# A nanobody against phenylacetate–CoA ligase

Target, bacterial phenylacetate–CoA ligase (possibly a single domain): MFVDPEQIAEISRKHPGLGRLRLVVDWVNQADVMTLKVEAPQPSPDLEKAMTDTIRTVCKVGGKVEFASVGALPNDGKVIDDVRKYT

Starting nanobody, numbered sequentially along the chain: QVQLVESGGGLVQAGDSLRLSCAASGRTGYLSGTAWFRQAPGKEREFVAAIDLSDGSTYYADSVRGRFTISKDNAKNTVNLRMNSLKSEDTAIYYCAAALDVGPVDLTVEEEYYYWGQGTQVTVSS

Folding the sequences together gives this model.
């Protein structure tokens, strides 16, 4: 299952008031692992659960949510950061 | 995915006007802003103008304020840059760029832009 940058923008619109979003795609234990990094002024377990459900709904796959402080994510143009290594 | 295609570049004389257009296609519904950047030979790419697609706010580099106007045409899914009173220092490749709505963005910063066109040459001779 591929995720495209427009799906990340869709998630952002469903959860207003956040900072930047960035999806990191990794390959761990022979499986794709997706982590949505989210700059949140007020992170909470309720927001984490809501965003996890939104990832499942929008991207049709499971993923994890990790919160960061506002301004913490790199400003380098990577909406999706694919760091997978298959060796 | 979004494709951006610039048009309207060319060779003109100082004092002339040109109108650049940027046509966007694909999944454009999640764009937050469109901008023009330019790169002169031997220089870094620099911000020219941007428009916030949600509220129509416009932003200009000081070097072009009052001479250039950015506008959008939602029906044609295009963003235009009207360039008046052109000077030789306006000679550059002009790039259209689009930002995704993935959080608050500074539309004047090059790193905010995920999609880029191939550029159109504007040459201003004296």
């Amino acid at each position: 299952m591929f995720v495209d940058p427009e799906q990340i923008a869709e998630i952002s619109r469903k959860h207003p008031g956040l900072g930047r979003l960035r999806l990191v795609v990794d390959w761990v234990n022979q499986a794709d692992v997706m982590t949505l990094k989210v700059e949140a002024p007020q992170p909470s377990p309720d927001l984490e659960k809501a965003m996890t459900d939104t990832i499942r709904t929008v991207c049709k796959v499971g993923g994890k949510v990790e919160f960061a402080s506002v301004g913490a994510l790199p400003n380098d143009g990577k909406v999706i950061d694919d760091v997978r290594k298959y060796t | 995915q979004v494709q951006l295609v610039e048009s309207g570049g060319g060779l003109v004389q100082a004092g002339d006007s040109l109108r650049l257009s940027c046509a966007a296609s694909g999944r454009t519904g999640y764009l937050s802003g469109t901008a023009w950047f330019r790169q002169a030979p031997g220089k870094e790419r620099e911000f020219v103008a941007a428009i916030d697609l949600s509220d129509g706010s416009t932003y200009y580099a000081d070097s072009v304020r009052g001479r250039f106007t950015i506008s959008k045409d939602n029906a044609k899914n295009t963003v235009n840059l009207r360039m008046n009173s052109l000077k030789s220092e306006d000679t550059a490749i002009y790039y259209c760029a689009a930002a995704l709505d993935v959080g608050p963005v500074d539309l004047t910063v090059e790193e905010e832009y995920y999609y880029w066109g191939q550029g159109t040459q504007v040459t201003v001779s004296s």

All structures and effects on binding reported here were computed, not measured.

## Round 1: Arg27Lys/Gly103Lys

Consider Arg27Lys/Gly103Lys. The binder's Arg27, in CDR1, formed a salt bridge with target Asp4 and lay against Glu6, while the backbone of Gly103, in CDR3, hydrogen-bonded to target Ser12. Relative to the starting design, predicted affinity was lowered, and the pair was dropped. The variant could not be placed reliably on the target, and neither substitution could be blamed individually.

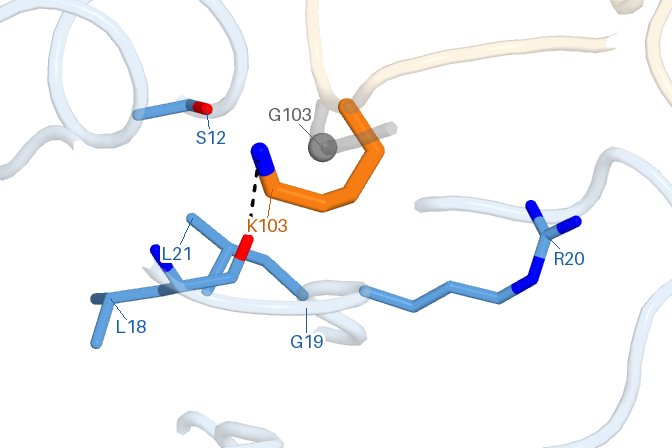
Gly103Lys beside target Ser12 and Leu18 to Leu21, with the old residue gray, the new one orange and the target's residues blue. Only one of the repeated predictions is pictured each time, with dashes for its possible hydrogen bonds; the discussion ignores those that don't recur across predictions.

## Round 2: Gly29Asp/Tyr30Pro

In CDR1, the Gly29 backbone hydrogen-bonded to target Arg13, and Tyr30 covered Glu6, Ala9, Glu10 and Arg13 on the target's helix. When Gly29Asp/Tyr30Pro was applied, predicted binding went down sharply, so the starting design stood. No dependable pose emerged. The helix's glutamates may have repelled aspartate, or proline may have distorted the loop.

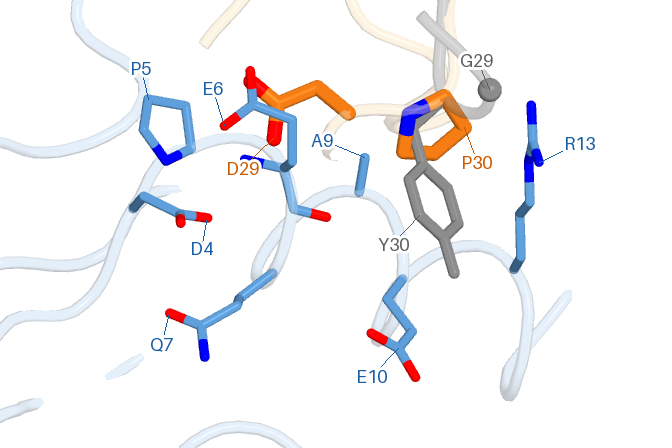
Gly29Asp/Tyr30Pro laid onto the earlier design's pose, near target Glu6, Ala9, Glu10 and Arg13.

## Round 3: Gly29Lys/Tyr30Leu

Gly29Lys/Tyr30Leu replaced the same two helix-facing residues. The prediction was improved binding, and the variant became the running best.

Leu30 still rested on target Glu6, Ala9 and Glu10, while Lys29 only grazed target Arg13. Binder Arg27 traded its salt bridge with Asp4 for bridges with Glu6 and Glu10. Binder Leu100 reached Ala9, and binder Asp101 lost its bridge to Arg13. The smaller leucine may have let CDR1 settle against the acidic helix, although the two substitutions were not separated.

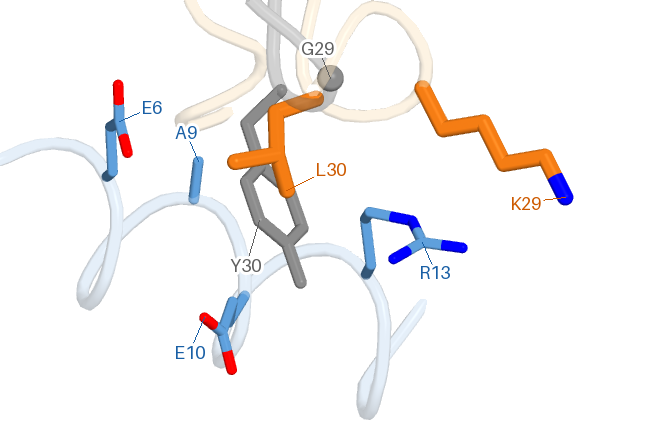
Gly29Lys/Tyr30Leu with target Glu6, Ala9, Glu10 and Arg13.

## Round 4: Asp52Arg

The binder was changed by Asp52Arg, at a CDR2 position with no persistent target contact. What followed was an enhancement of predicted binding, and the substitution was kept. Arg52 made no lasting contact either, so the contacts did not explain the gain.

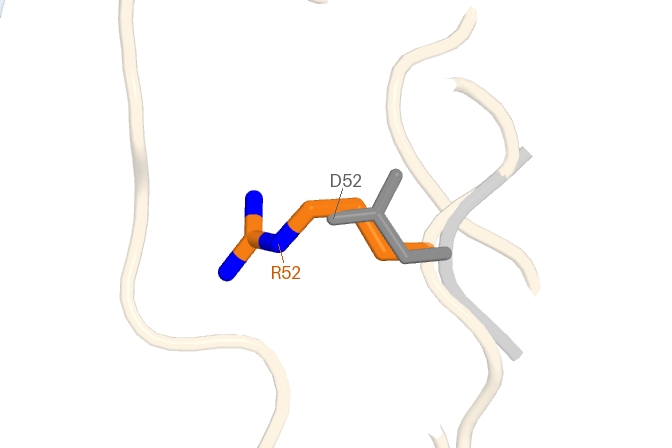
Asp52Arg, with no target residue near enough to be drawn.

## Round 5: Leu100Trp

Leu100Trp enlarged a CDR3 side chain that sat against target Pro5, Glu6 and Ala9. Benchmarked against the running best, the variant ranked far lower for predicted binding and was discarded. Its position on the target was uncertain. The indole ring was probably too bulky to lie where leucine had.

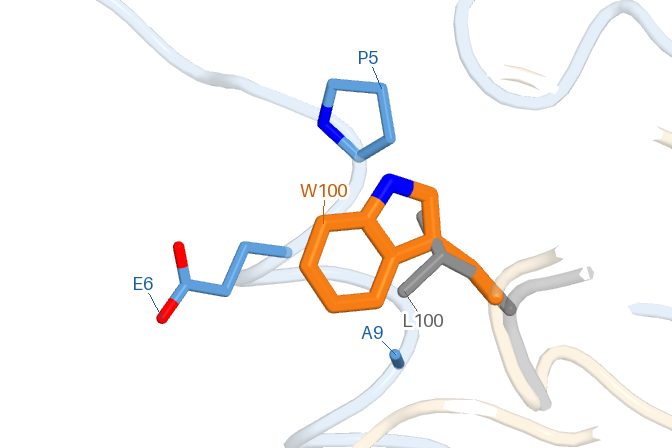
Leu100Trp with target Pro5, Glu6 and Ala9.

## Round 6: Gly103Thr/Glu112Arg

Next came Gly103Thr/Glu112Arg, both in CDR3. Gly103 brushed target Ser12, Leu18, Gly19 and Arg20, while Glu112 formed a salt bridge with target Arg20 and touched Asn75. Relative to the running best, predicted affinity was greatly lowered, and neither substitution was kept. No well-defined complex resulted. Repulsion between the new arginine and target Arg20 was one plausible cause, and crowding at position 103 another.

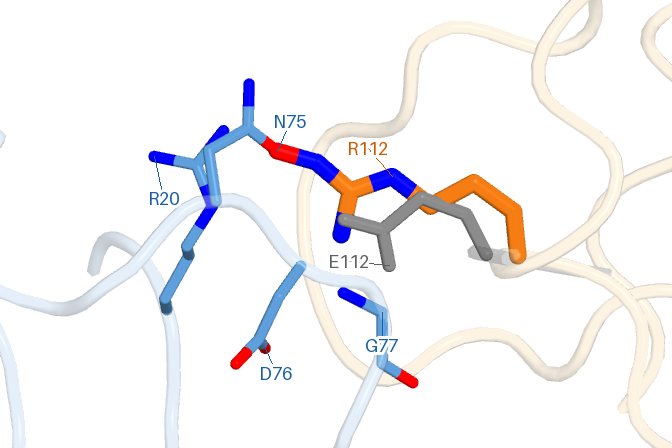
Glu112Arg with target Arg20, Asn75, Asp76 and Gly77.

## Round 7: Val102Gly/Tyr115Val

Binder Val102 nestled among target Ile8, Ala9 and Val79 and made a main-chain hydrogen bond with the Leu21 backbone. Binder Tyr115 leaned on target Glu6 and hydrogen-bonded to it. With Val102Gly/Tyr115Val applied, modelled binding fell steeply, and the running best stood. The pose was unresolved. Glycine presumably left the hydrophobic patch uncovered, and valine could not supply tyrosine's hydrogen bond.

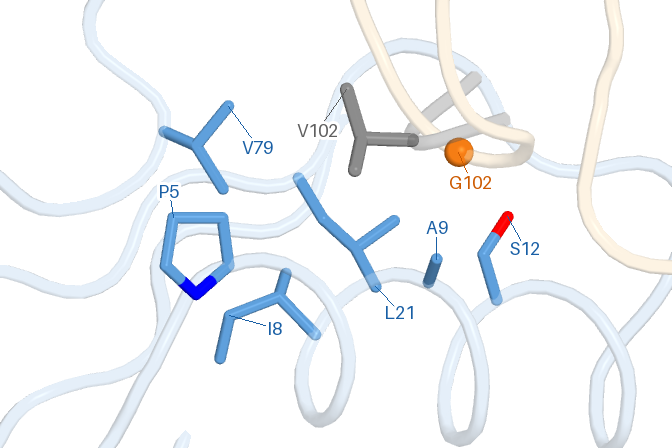
Val102Gly laid onto the earlier design's pose, near target Ile8, Ala9, Leu21 and Val79.

## Round 8: Val102Leu

Val102Leu, made alone, lengthened the side chain facing target Ile8, Ala9 and Val79. The prediction was much weaker binding than the running best, and valine stayed. The variant had no reliable placement. Since leucine is also hydrophobic, the loss suggested a site selective for size and shape.

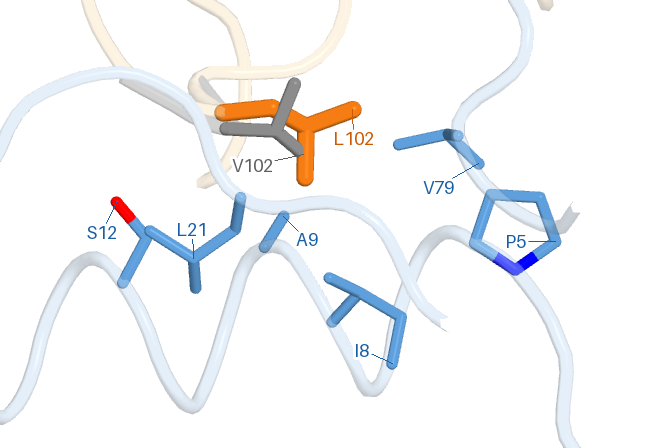
Val102Leu with target Ile8, Ala9, Ser12, Leu21 and Val79.

## Round 9: Leu100Asp/Tyr115Leu

The binder was changed by Leu100Asp/Tyr115Leu, replacing the leucine over target Pro5, Glu6 and Ala9 and the tyrosine bonded to Glu6. Severe impairment of predicted binding followed, and the pair was rejected. No trustworthy pose was found. A carboxylate close to target Glu6, the missing tyrosine hydroxyl, or both could have been responsible.

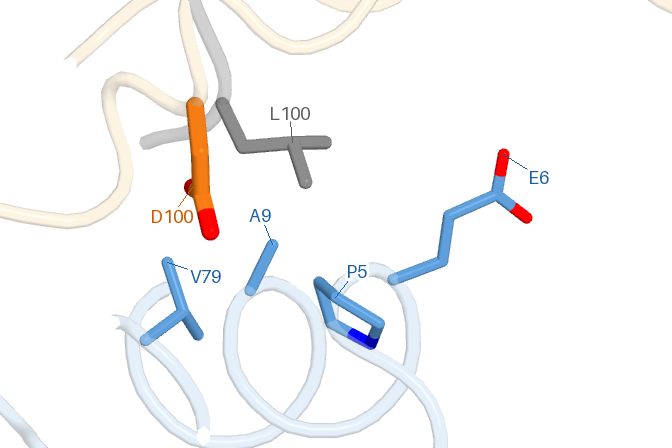
Leu100Asp laid onto the earlier design's pose, near target Pro5, Glu6, Ala9 and Val79.

## Round 10: Asp101Ile/Glu112Gln

Asp101Ile/Glu112Gln removed two negative charges from CDR3. Asp101 had made a backbone hydrogen bond to target Ser12, and Glu112 had engaged target Arg20 and Asn75. Against the running best, the variant ranked far lower for computed binding and was set aside. Its bound geometry was unclear. Glutamine cannot form the salt bridge to Arg20, a possible cause, though isoleucine may also have disturbed the loop.

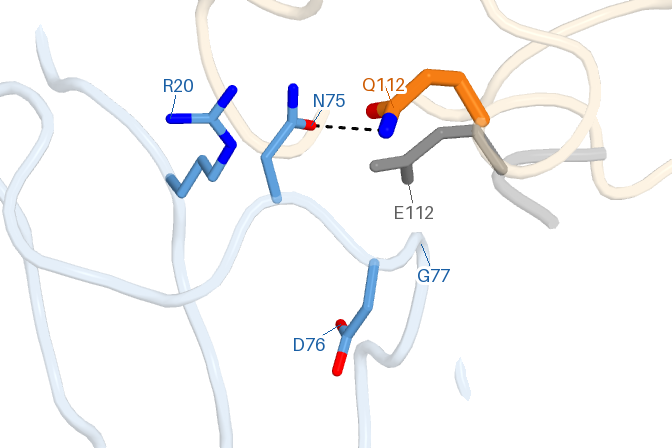
Glu112Gln with target Arg20, Asn75, Asp76 and Gly77.

## Round 11: Leu100Val/Val109Phe

Consider Leu100Val/Val109Phe. In CDR3, Leu100 covered target Pro5, Glu6 and Ala9, whereas Val109 scarcely reached target Asn75. Expected affinity was lowered far below that of the running best, which was retained. The complex could not be modelled with confidence. Valine may have been too short to reach the helix, or phenylalanine too large for its surroundings.

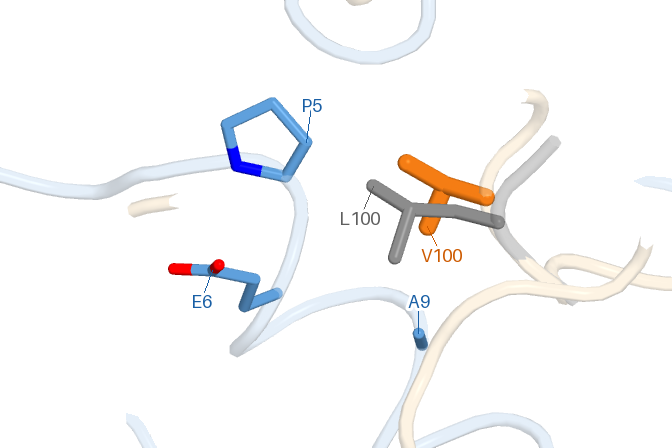
Leu100Val with target Pro5, Glu6 and Ala9.

## Round 12: Pro104Arg/Tyr114Thr

In CDR3, Pro104 rested on target Gly19, and Tyr114 on target Pro5. When Pro104Arg/Tyr114Thr was applied, predicted binding went up, and both substitutions were carried forward.

Arg104 stretched across target Gly19, Arg20 and Gly71. It made a backbone hydrogen bond to Arg20, formed a salt bridge with Glu39 and hydrogen-bonded to the backbone of Leu73. Thr114 had no stable target contact, and the bond to target Ser12 passed from binder Asp101 to Gly103. Arginine's reach and charge offered a likely explanation, but this round alone could not apportion the gain.

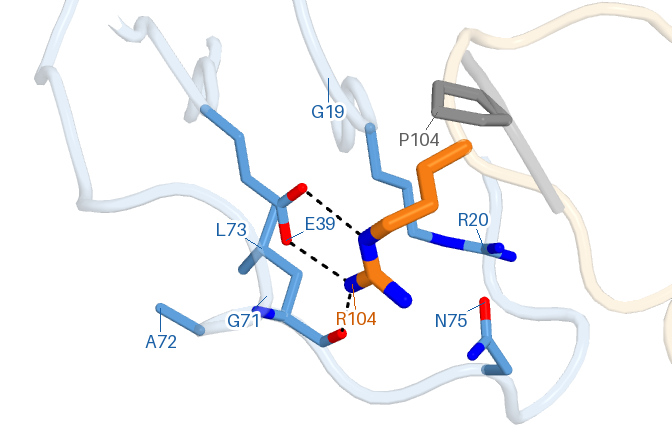
Pro104Arg with target Gly19, Arg20, Glu39, Gly71 and Leu73.

## Round 13: Gly103Tyr

Gly103Tyr put an aromatic ring on the residue whose backbone bonded to target Ser12. Binding was predicted to be greatly weakened relative to the running best, so glycine remained. No convincing pose was obtained. Together with the lysine and threonine variants, this suggested little room for a side chain, or a backbone conformation that favored glycine.

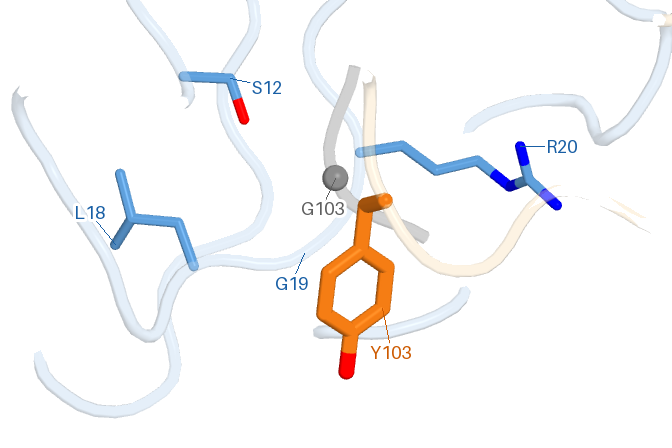
Gly103Tyr with target Ser12, Leu18, Gly19 and Arg20.

## Round 14: Arg104Gly/Val105Leu

The binder was changed by Arg104Gly/Val105Leu. Arg104 had extended to target Glu39 and Leu73, while Val105 only skimmed target Arg20 and Asn75. A large impairment of modelled binding followed, and the pair was dropped. Gly104 preserved just the backbone bond to target Arg20, which Leu105 touched lightly, and binder Asp106 lost contact with target Asn75. Removal of the arginine side chain seemed the likelier cause.

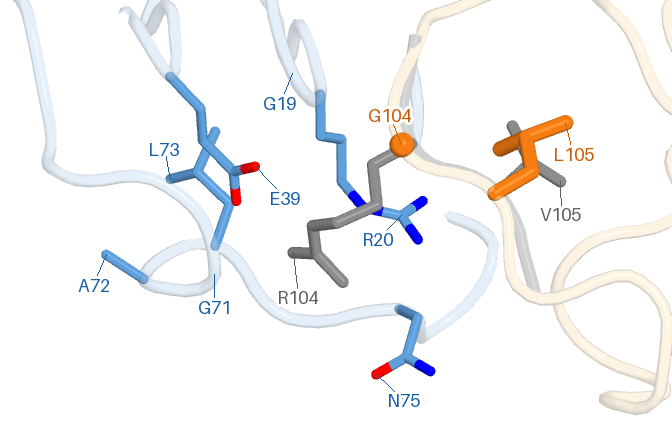
Arg104Gly/Val105Leu with target Gly19, Arg20, Glu39, Leu73 and Asn75.

## Round 15: Arg104Leu

Arg104Leu replaced only the arginine that bridged to target Glu39. Benchmarked against the running best, the variant ranked far lower for predicted binding and was not kept. Leu104 retained only the backbone bond to target Arg20, and binder Asp106 and Glu112 both parted from target Asn75. This isolated the value of arginine, whose length and charged tip apparently could not be replaced by hydrophobic bulk.

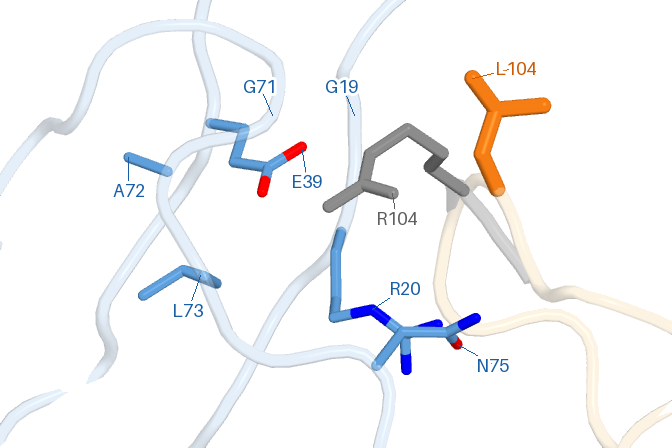
Arg104Leu with target Gly19, Arg20, Glu39, Gly71 and Leu73.

## Round 16: Leu30Ser

Leu30Ser shortened the CDR1 side chain lying on target Glu6, Ala9 and Glu10. Relative to the running best, predicted affinity was lowered, and leucine stayed. Ser30 made only glancing contact with target Glu6, Ala9 and Arg13. Binder Arg27 lost its salt bridge to Glu10, and binder Leu100 no longer reached Ala9. Leucine therefore appeared both to cover the helix and to support neighboring contacts.

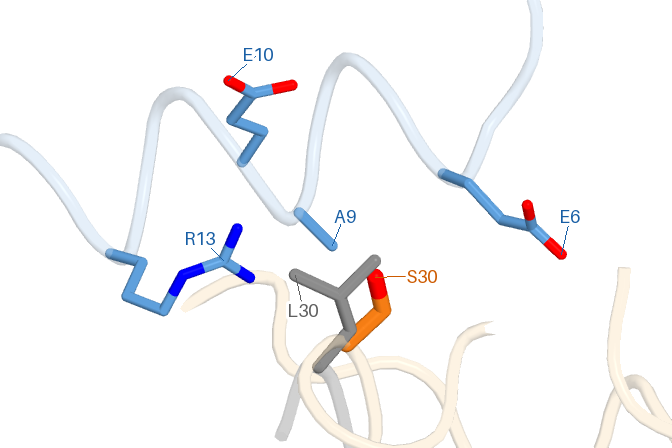
Leu30Ser with target Glu6, Ala9, Glu10 and Arg13.

## The best design and what the target favors

The best design was that of round 12, carrying Gly29Lys/Tyr30Leu/Asp52Arg/Pro104Arg/Tyr114Thr. Its predicted binding was far better than that of the starting nanobody, and its interface was modelled with confidence.

Final sequence: QVQLVESGGGLVQAGDSLRLSCAASGRTKLLSGTAWFRQAPGKEREFVAAIRLSDGSTYYADSVRGRFTISKDNAKNTVNLRMNSLKSEDTAIYYCAAALDVGRVDLTVEEEYTYWGQGTQVTVSS

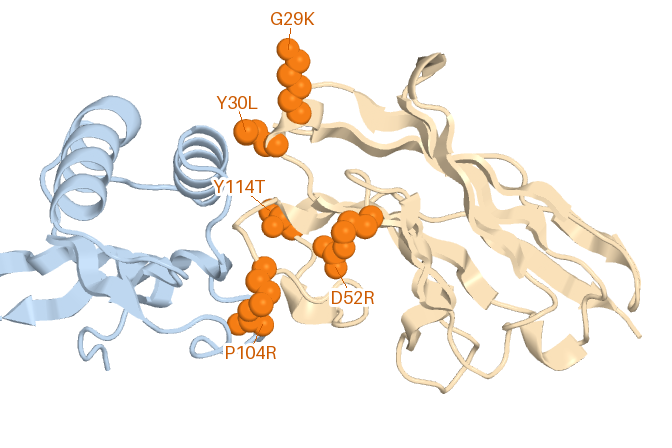
The final complex, with the target pale blue, the binder pale orange and side chains that differ from the start as orange spheres.

The predictions favored a closely fitted CDR3: a medium aliphatic Leu100 on the target's helix, a compact Val102 against target Ile8, Ala9 and Val79, and glycine at 103. They also favored complementary charges, with a long, basic Arg104 reaching target Glu39 and, on the evidence of paired substitutions only, an acidic Glu112 facing target Arg20. Along the acidic face of the helix, binder Leu30 supplied hydrophobic cover, while binder Arg27 and Tyr115, neither tested alone, made polar contacts. Arg52 was favored for no evident structural reason.

The predictions disfavored adding a side chain at binder position 103, resizing 100 or 102, shortening Arg104 and shrinking Leu30 to serine. Variants that removed the charge of Glu112 or placed aspartate beside the target's acidic helix also fared poorly.